The target is an RNA recognition motif-containing protein from Chitinophaga, possibly just one domain of it.

Target sequence: MKIYVGNLHDKASEKELYNLFATFGMVLLIEIFTSGNGKSSGYGYVYMKDSNDGKSAITKLNNLNFMNQFLNIYEIE

Starting nanobody, numbered sequentially along the chain: QVQLVESGGGLVQAGGSLRLSCTASGRTSIISGIAWFRQAPGKEREFLATVELRTDETYYMDSVKGRFTISRDKGKNTVYLQMDSLKPEDTAVYYCTAVNYFGDYQRYWGQGTQVTVSS

Modelled complex:
Amino acid sequence: MKIYVGNLHDKASEKELYNLFATFGMVLLIEIFTSGNGKSSGYGYVYMKDSNDGKSAITKLNNLNFMNQFLNIYEIE
Amino acid sequence: QVQLVESGGGLVQAGGSLRLSCTASGRTSIISGIAWFRQAPGKEREFLATVELRTDETYYMDSVKGRFTISRDKGKNTVYLQMDSLKPEDTAVYYCTAVNYFGDYQRYWGQGTQVTVSS
């Protein structure tokens, strides 16, 4: 299951995103896209093995205040 | 630290096959997974497939499922990507990446290998 995570703080890391999602199930991979100066560009993808775990993560984490920004999380294809 | 080297890229006709290799060196005992990505000119990097090295469990994105296969020699530091039924749309630089999921999450990248599929 591929999950979009938007409105990330520019200092958010793959480790921090991993820690958020890993409590819901097995995380296969995380990507964060940077702005070209070595910091995140404010979005990423989380790939989870189990679709139900991914749906639970979306429900619980969407609109979470993370590093003073509210996460925008949804399933993409 | 870990170093990754991709190899096996090249020019191939549409419908053809290639086998890529990803060889790891350095502190390879900390690697928990190997994933394959590609990046075509002007596009974002695309995740393709991954293997969990402790269990040999694999996962494929729908775009490559049935055409691409990950394999490895157990006890070797090499993971293979077998690519069959290649299309011009598969033209990209292919990367392997390694992660440590069991301690601190860390990502290691290779330099990439060019795959060109001609019509």

Every structure and effect described here is a computed prediction, plausible but untested by experiment.

The first round puts arginine in place of Phe102, a residue in the binder's CDR3 loop that has no steady contact with the target. If this mutation is introduced, binding is predicted to stay about the same. The arginine finds no partner either, which probably explains why such different chemistry matters so little. The starting design remains the running best.

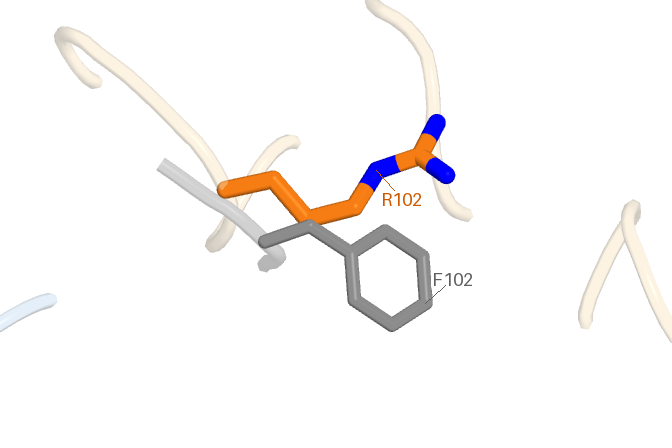
Arginine in place of Phe102, with the old side chain gray and the new one orange; target residues, blue in these close-ups, are too far away to be drawn. These views use one predicted model apiece and draw its polar contacts as dashes; the discussion ignores those that don't recur across predictions.

Next come two mutations together: alanine in place of Gly33 in CDR1, and lysine in place of Arg107 in CDR3. Gly33 has no lasting target contact, while Arg107 forms a salt bridge with the target's Glu14, rests against Leu29 and hydrogen-bonds to the backbone of Ile30. Status of the pair: predicted affinity improves, and this becomes the running best.

Lysine keeps the salt bridge and the backbone bond but lets go of Leu29, and alanine stays clear of the target. Elsewhere, the binder's framework Glu44 picks up the target's Tyr43 and Tyr45, while its Thr50 loses Leu28. Neither mutation can be credited alone.

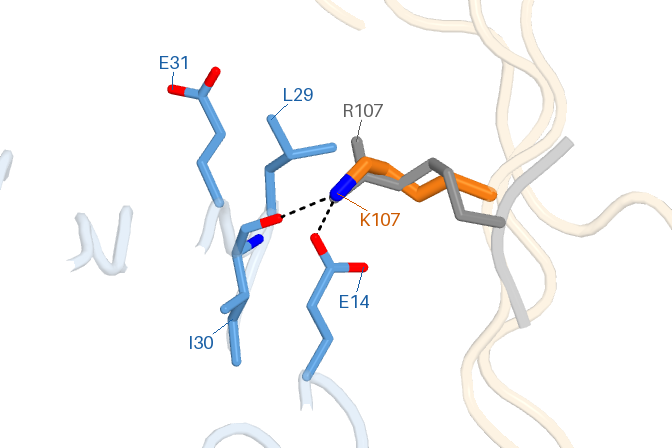
Lysine in place of Arg107, beside the target's Glu14, Leu29, Ile30 and Glu31.

Now asparagine goes in place of Tyr101, a CDR3 residue that lies against the target's Tyr18 and Leu28 and hydrogen-bonds to the Leu28 backbone. Here's my read on the prediction: probably no real difference. Asparagine gives up the packing, but its backbone bonds to Tyr18 and it gains a hydrogen bond to the backbone of Val27. The trade seems roughly even, and tyrosine stays.

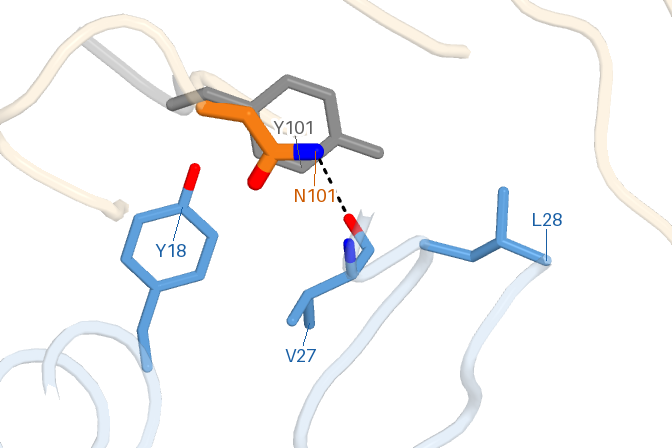
Asparagine in place of Tyr101, with the target's Tyr18, Val27 and Leu28.

The following round tries arginine in place of the same Tyr101, with its contacts to Tyr18 and Leu28. What this does in the model, basically, is boost binding, so Arg101 joins the running best.

Arginine packs against both target residues and bonds to the backbones of Val27 and Leu28. The binder's Glu44 also reaches Phe33, and its Glu52 reaches Met26. The likely advantage is that a long side chain tipped with hydrogen-bond donors combines tyrosine's packing with the Val27 bond seen for asparagine.

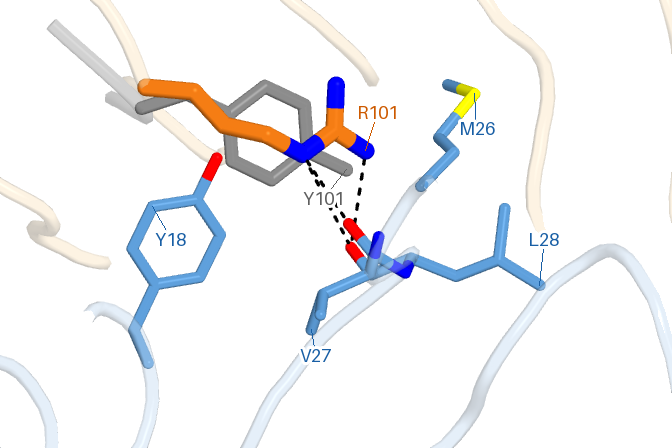
Arginine in place of Tyr101, among the target's Tyr18, Met26, Val27 and Leu28.

Asparagine in place of Asp104 changes a CDR3 residue that leans on the target's Lys15 and forms a salt bridge with it. In silico, this should not appreciably alter affinity. Asparagine still sits against the lysine and hydrogen-bonds to it, so a neutral polar partner appears to be enough. The running best keeps Asp104.

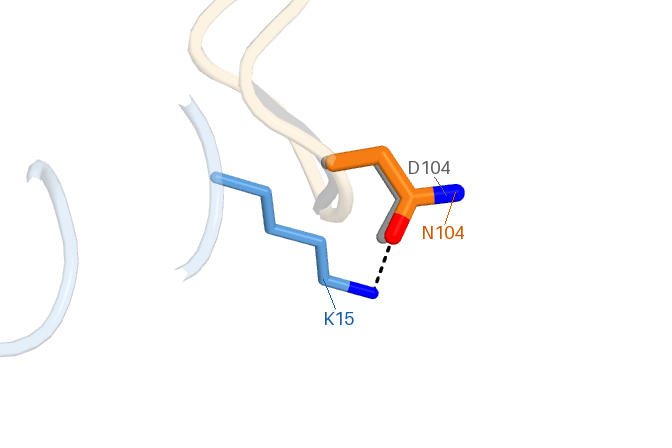
Asparagine in place of Asp104, next to the target's Lys15.

Consider tyrosine in place of Lys107, the binder residue that pairs with the target's Glu14 and bonds to the Ile30 backbone. This is predicted to worsen binding sharply, and it is dropped.

The ring lies against Glu14 and Leu29 and the backbone bond survives, but the salt bridge is gone. The binder's Arg101 also loses its Val27 bond and Leu28 packing, and Glu44 leaves Phe33. Added packing seems a poor substitute for a positive charge facing glutamate.

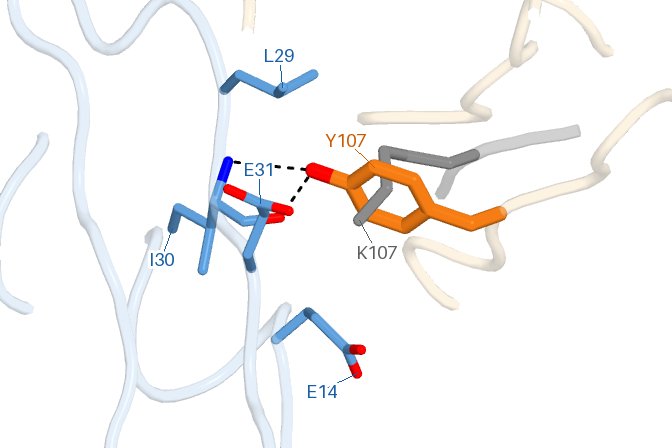
Tyrosine in place of Lys107, with the target's Glu14, Leu29, Ile30 and Glu31.

Phenylalanine in place of Tyr105 removes just a hydroxyl group. This CDR3 tyrosine nestles against the target's Glu14, Tyr18, Leu29 and Ile30 and hydrogen-bonds to the Ile30 backbone. If the mutation is made, binding is expected to weaken, so tyrosine stays.

Phenylalanine still touches Tyr18, Leu29 and Ile30, but loses Glu14 and the hydrogen bond. Nearby, the binder's Arg101 and Asp104 stop packing against Tyr18 and Lys15. The hydroxyl probably anchors the ring and helps seat the surrounding loop.

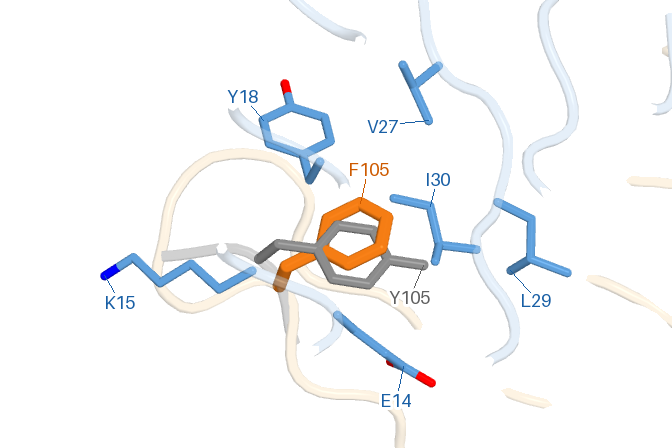
Phenylalanine in place of Tyr105, surrounded by the target's Glu14, Lys15, Tyr18, Val27, Leu29 and Ile30.

Arginine in place of Tyr105 changes the same ring, set between the target's helix at Glu14 and Tyr18 and its strand at Leu29 and Ile30. Status of this mutation: computed affinity falls far below the running best, which stands.

Arginine holds on to Tyr18 alone. The binder's Lys107 gains Leu29, but Glu44, Glu52 and Arg101 all shed contacts. A flexible, charged side chain likely suits this partly hydrophobic spot badly, replacing neither the ring nor its backbone bond.

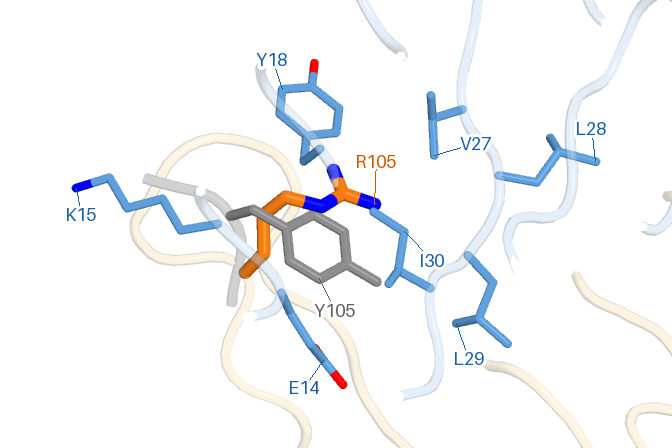
Arginine in place of Tyr105, near the target's Glu14, Tyr18, Leu29 and Ile30.

This round pairs aspartate in place of Tyr59, in CDR2, with glutamine in place of Lys107. Tyr59 touches the target's Leu28 and bonds to the backbone of Met1, while Lys107 engages Glu14 and the Ile30 backbone. My read on the modelled pair: probably a large loss in affinity. Neither is kept.

Asp59 retains Leu28 and forms a salt bridge with Lys49, but loses Met1. Gln107 only grazes Leu29 and Ile30, and the binder's Met61 comes off Tyr47. Losing the charge at 107 is a plausible cause, though the two effects can't be separated.

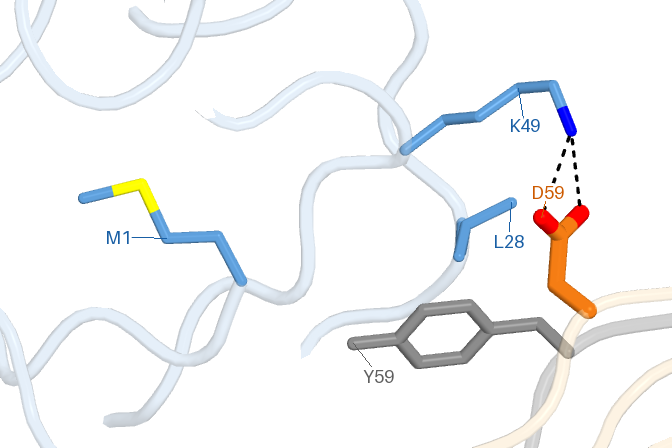
Aspartate in place of Tyr59, with the target's Met1, Leu28 and Lys49.

Methionine in place of Val99 lengthens a CDR3 side chain that only brushes the target's Leu28. What it is predicted to do is reduce binding, so valine remains.

Methionine reaches Leu29, but the binder's Arg101 shifts, losing its Tyr18 packing and Val27 bond while its own backbone bonds to Tyr18. Glu52 also leaves Met26. The longer, unbranched side chain may unsettle the loop more than its new contact is worth.

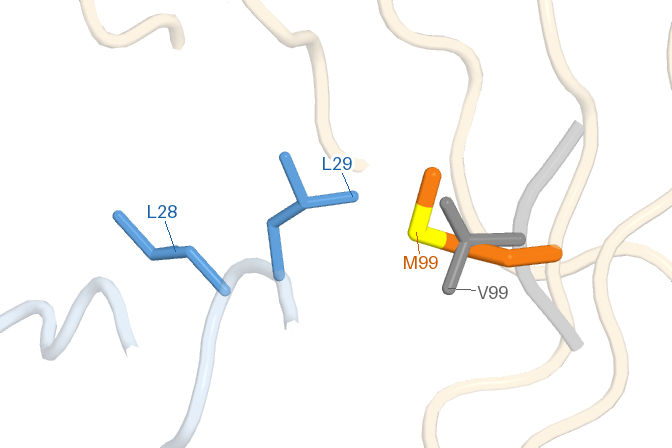
Methionine in place of Val99, beside the target's Leu28 and Leu29.

Then comes proline in place of Val99, again changing the residue that skims the target's Leu28. In silico, this should lower affinity a great deal, and it is set aside. Proline also meets Leu29, while the binder's Glu44 stops packing on Tyr45 and Glu52 loses Met26. Those changes hardly explain so large a drop; proline's rigid ring and missing backbone NH may distort the base of CDR3.

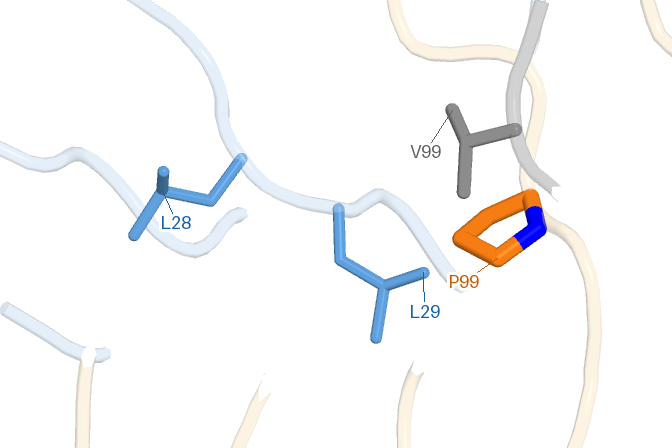
Proline in place of Val99, beside the target's Leu28 and Leu29.

Consider tryptophan in place of Tyr105, whose ring contacts the target's Glu14, Tyr18, Leu29 and Ile30 and whose hydroxyl appears to hold the Ile30 backbone. In the model this tends to worsen binding, and the running best is unchanged.

The larger ring spreads over Tyr18 and the stretch from Val27 to Ile30, yet misses Glu14 and the backbone bond, as phenylalanine and arginine do. Once more, the binder's Arg101 stops packing against Tyr18. Precise fit seems to matter more here than surface covered.

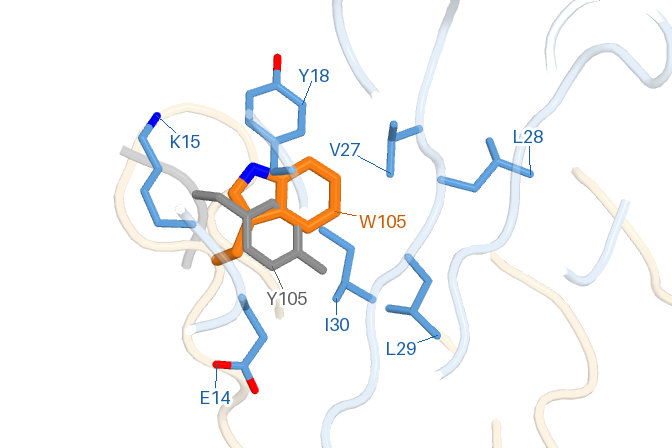
Tryptophan in place of Tyr105, with the target's Glu14, Lys15, Tyr18 and Val27 through Ile30.

Lysine in place of Asn100 alters a CDR3 residue with no stable hold on the target. If it is introduced, binding is predicted to improve, and the running best now carries Lys100. The lysine has no steady contact either, so the contacts don't explain the gain. An effect on loop shape or overall charge is possible.

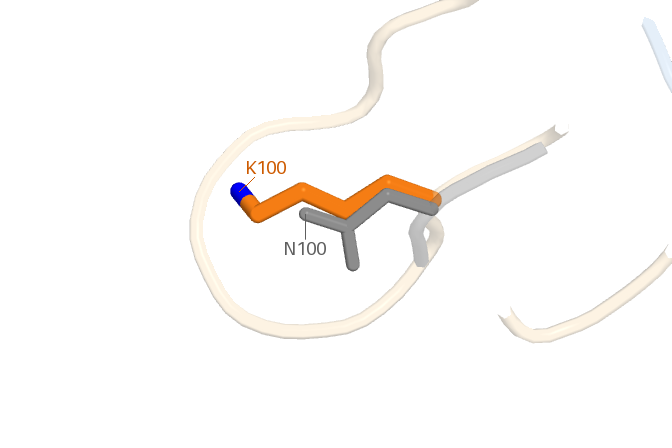
Lysine in place of Asn100, with no target residue close enough to draw.

Over in CDR2, alanine goes in place of Arg54, which does not reliably touch the target. Status of this mutation: predicted affinity is about level with the running best. Alanine is also out of contact, suggesting that neither length nor charge matters much here. Arg54 stays.

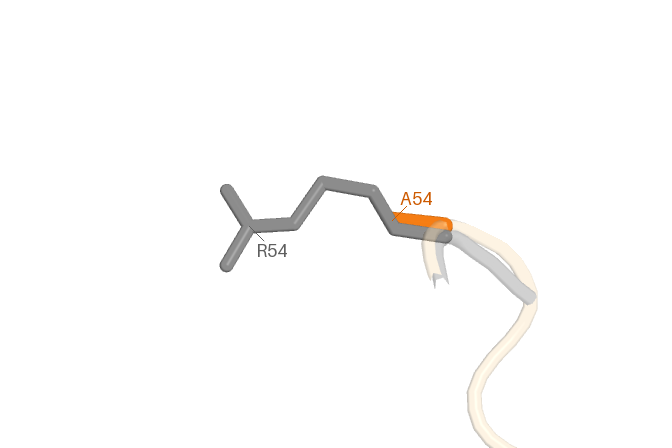
Alanine in place of Arg54, with no target residue in range.

Tyrosine in place of Lys107 returns, now with Lys100 in the binder. The lysine at 107 still bridges to the target's Glu14 and bonds to the Ile30 backbone. Here's my read on the computed result: probably a steep loss in affinity, so it isn't adopted.

Tyrosine keeps the backbone bond and touches Leu29, but no longer contacts Glu14. The binder's Tyr59 and Met61 gain Met1 and Lys2, while Tyr59 stops packing on Lys49 and Glu44 on Phe33 and Tyr45. The repeat strengthens the inference that the salt bridge matters.

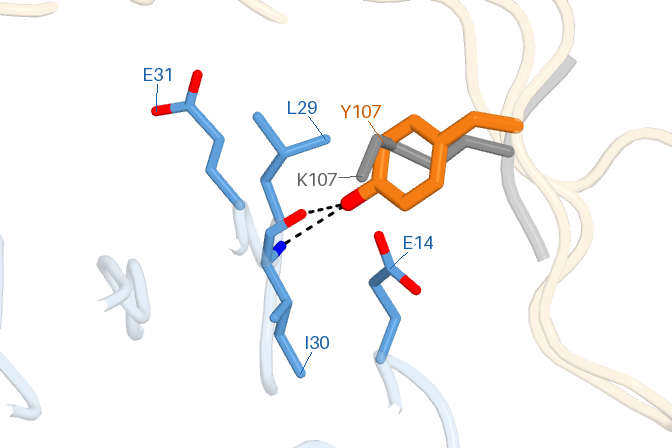
Tyrosine in place of Lys107 in the Lys100 design, with the target's Glu14, Leu29, Ile30 and Glu31.

Isoleucine in place of Val99 adds one carbon to a binder residue that lightly touches the target's Leu28 and Leu29. What this does, by prediction, is leave binding much as it was, and valine is retained.

Isoleucine settles against Leu29. So do methionine and proline, so that contact can't be what decides the outcome. More likely, isoleucine is tolerated because it branches near the backbone like valine and preserves the loop's shape.

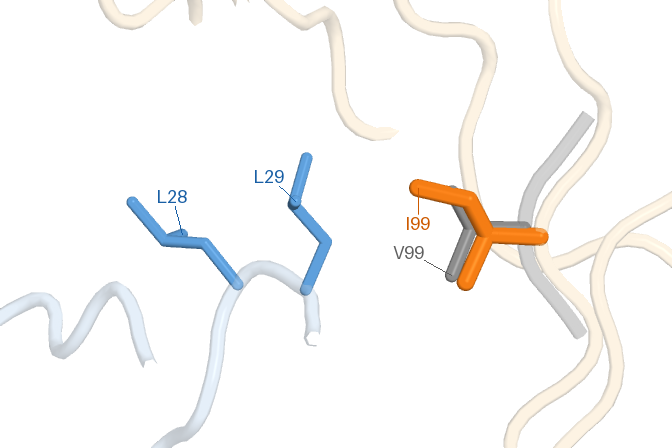
Isoleucine in place of Val99, next to the target's Leu28 and Leu29.

Glycine in place of Asp56 removes a CDR2 side chain with no consistent target contact. In silico, affinity should be essentially unaltered. Glycine makes no contact either, and the lost charge and added flexibility seem harmless. The running best keeps Asp56.

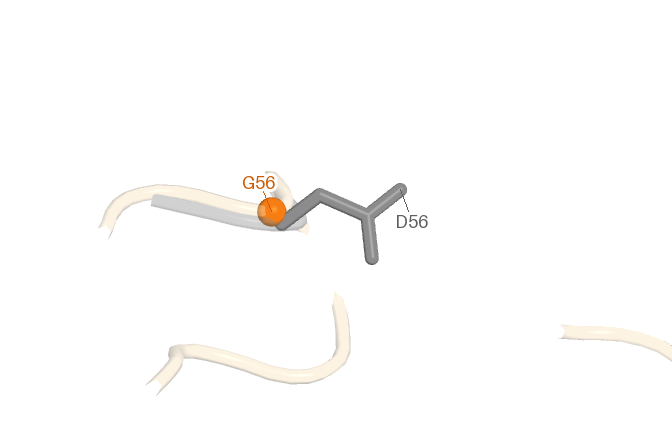
Glycine in place of Asp56, with no target residue near enough to show.

Consider aspartate in place of Ser32, a CDR1 residue that doesn't steadily engage the target. It is expected to leave binding about the same. The new charge finds no partner, which probably accounts for that, and serine stays.

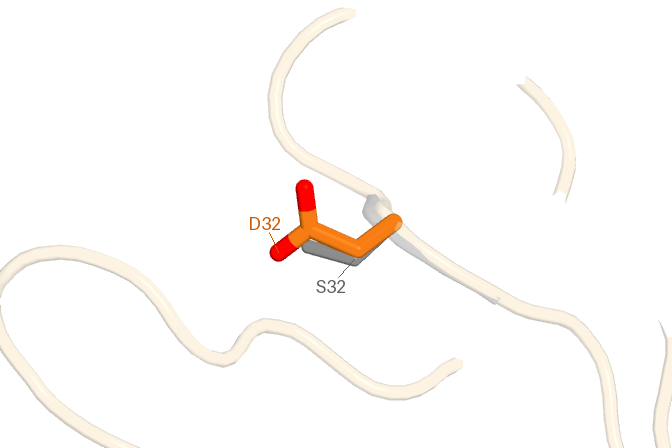
Aspartate in place of Ser32, too far from the target for any of its residues to be drawn.

The best design overall is the one reached with Lys100, which also carries Ala33, Arg101 and Lys107. It is predicted to bind far better than the starting nanobody, though its modelled interface is only moderately certain.

Final sequence: QVQLVESGGGLVQAGGSLRLSCTASGRTSIISAIAWFRQAPGKEREFLATVELRTDETYYMDSVKGRFTISRDKGKNTVYLQMDSLKPEDTAVYYCTAVKRFGDYQKYWGQGTQVTVSS

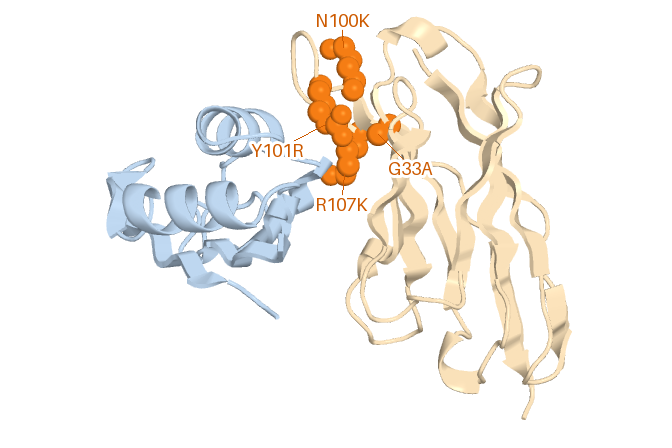
The whole final complex, with the target pale blue, the binder pale orange and the side chains that differ from the start as orange spheres.

For this target, the predictions favor a CDR3 that grips both the helix bearing Glu14, Lys15 and Tyr18 and the stretch from Val27 to Ile30. In the binder, that means a positive charge at 107 facing Glu14, tyrosine at 105 to combine packing with a bond to the Ile30 backbone, and arginine at 101 to lie on Tyr18 and Leu28 while bonding to the Val27 and Leu28 backbones. Position 104 can meet Lys15 with aspartate or asparagine, 99 suits valine or isoleucine, and lysine is favored at 100 for reasons that are unclear.

The rest of the modelled interface is largely untested. The binder's framework Phe37, Phe47 and Met61 cover the target's Leu29, Glu31 and Tyr47, and Glu44 meets Phe33, Tyr43 and Tyr45. In CDR2, Glu52 touches Met26, Glu57 pairs with Lys49, and Tyr59 rests on Leu28 and Lys49.

The mutations tried at binder positions 32, 54, 56 and 102 make little predicted difference. The predictions argue against removing the charge at 107, replacing Tyr105 even with another aromatic, and putting methionine or especially proline at 99.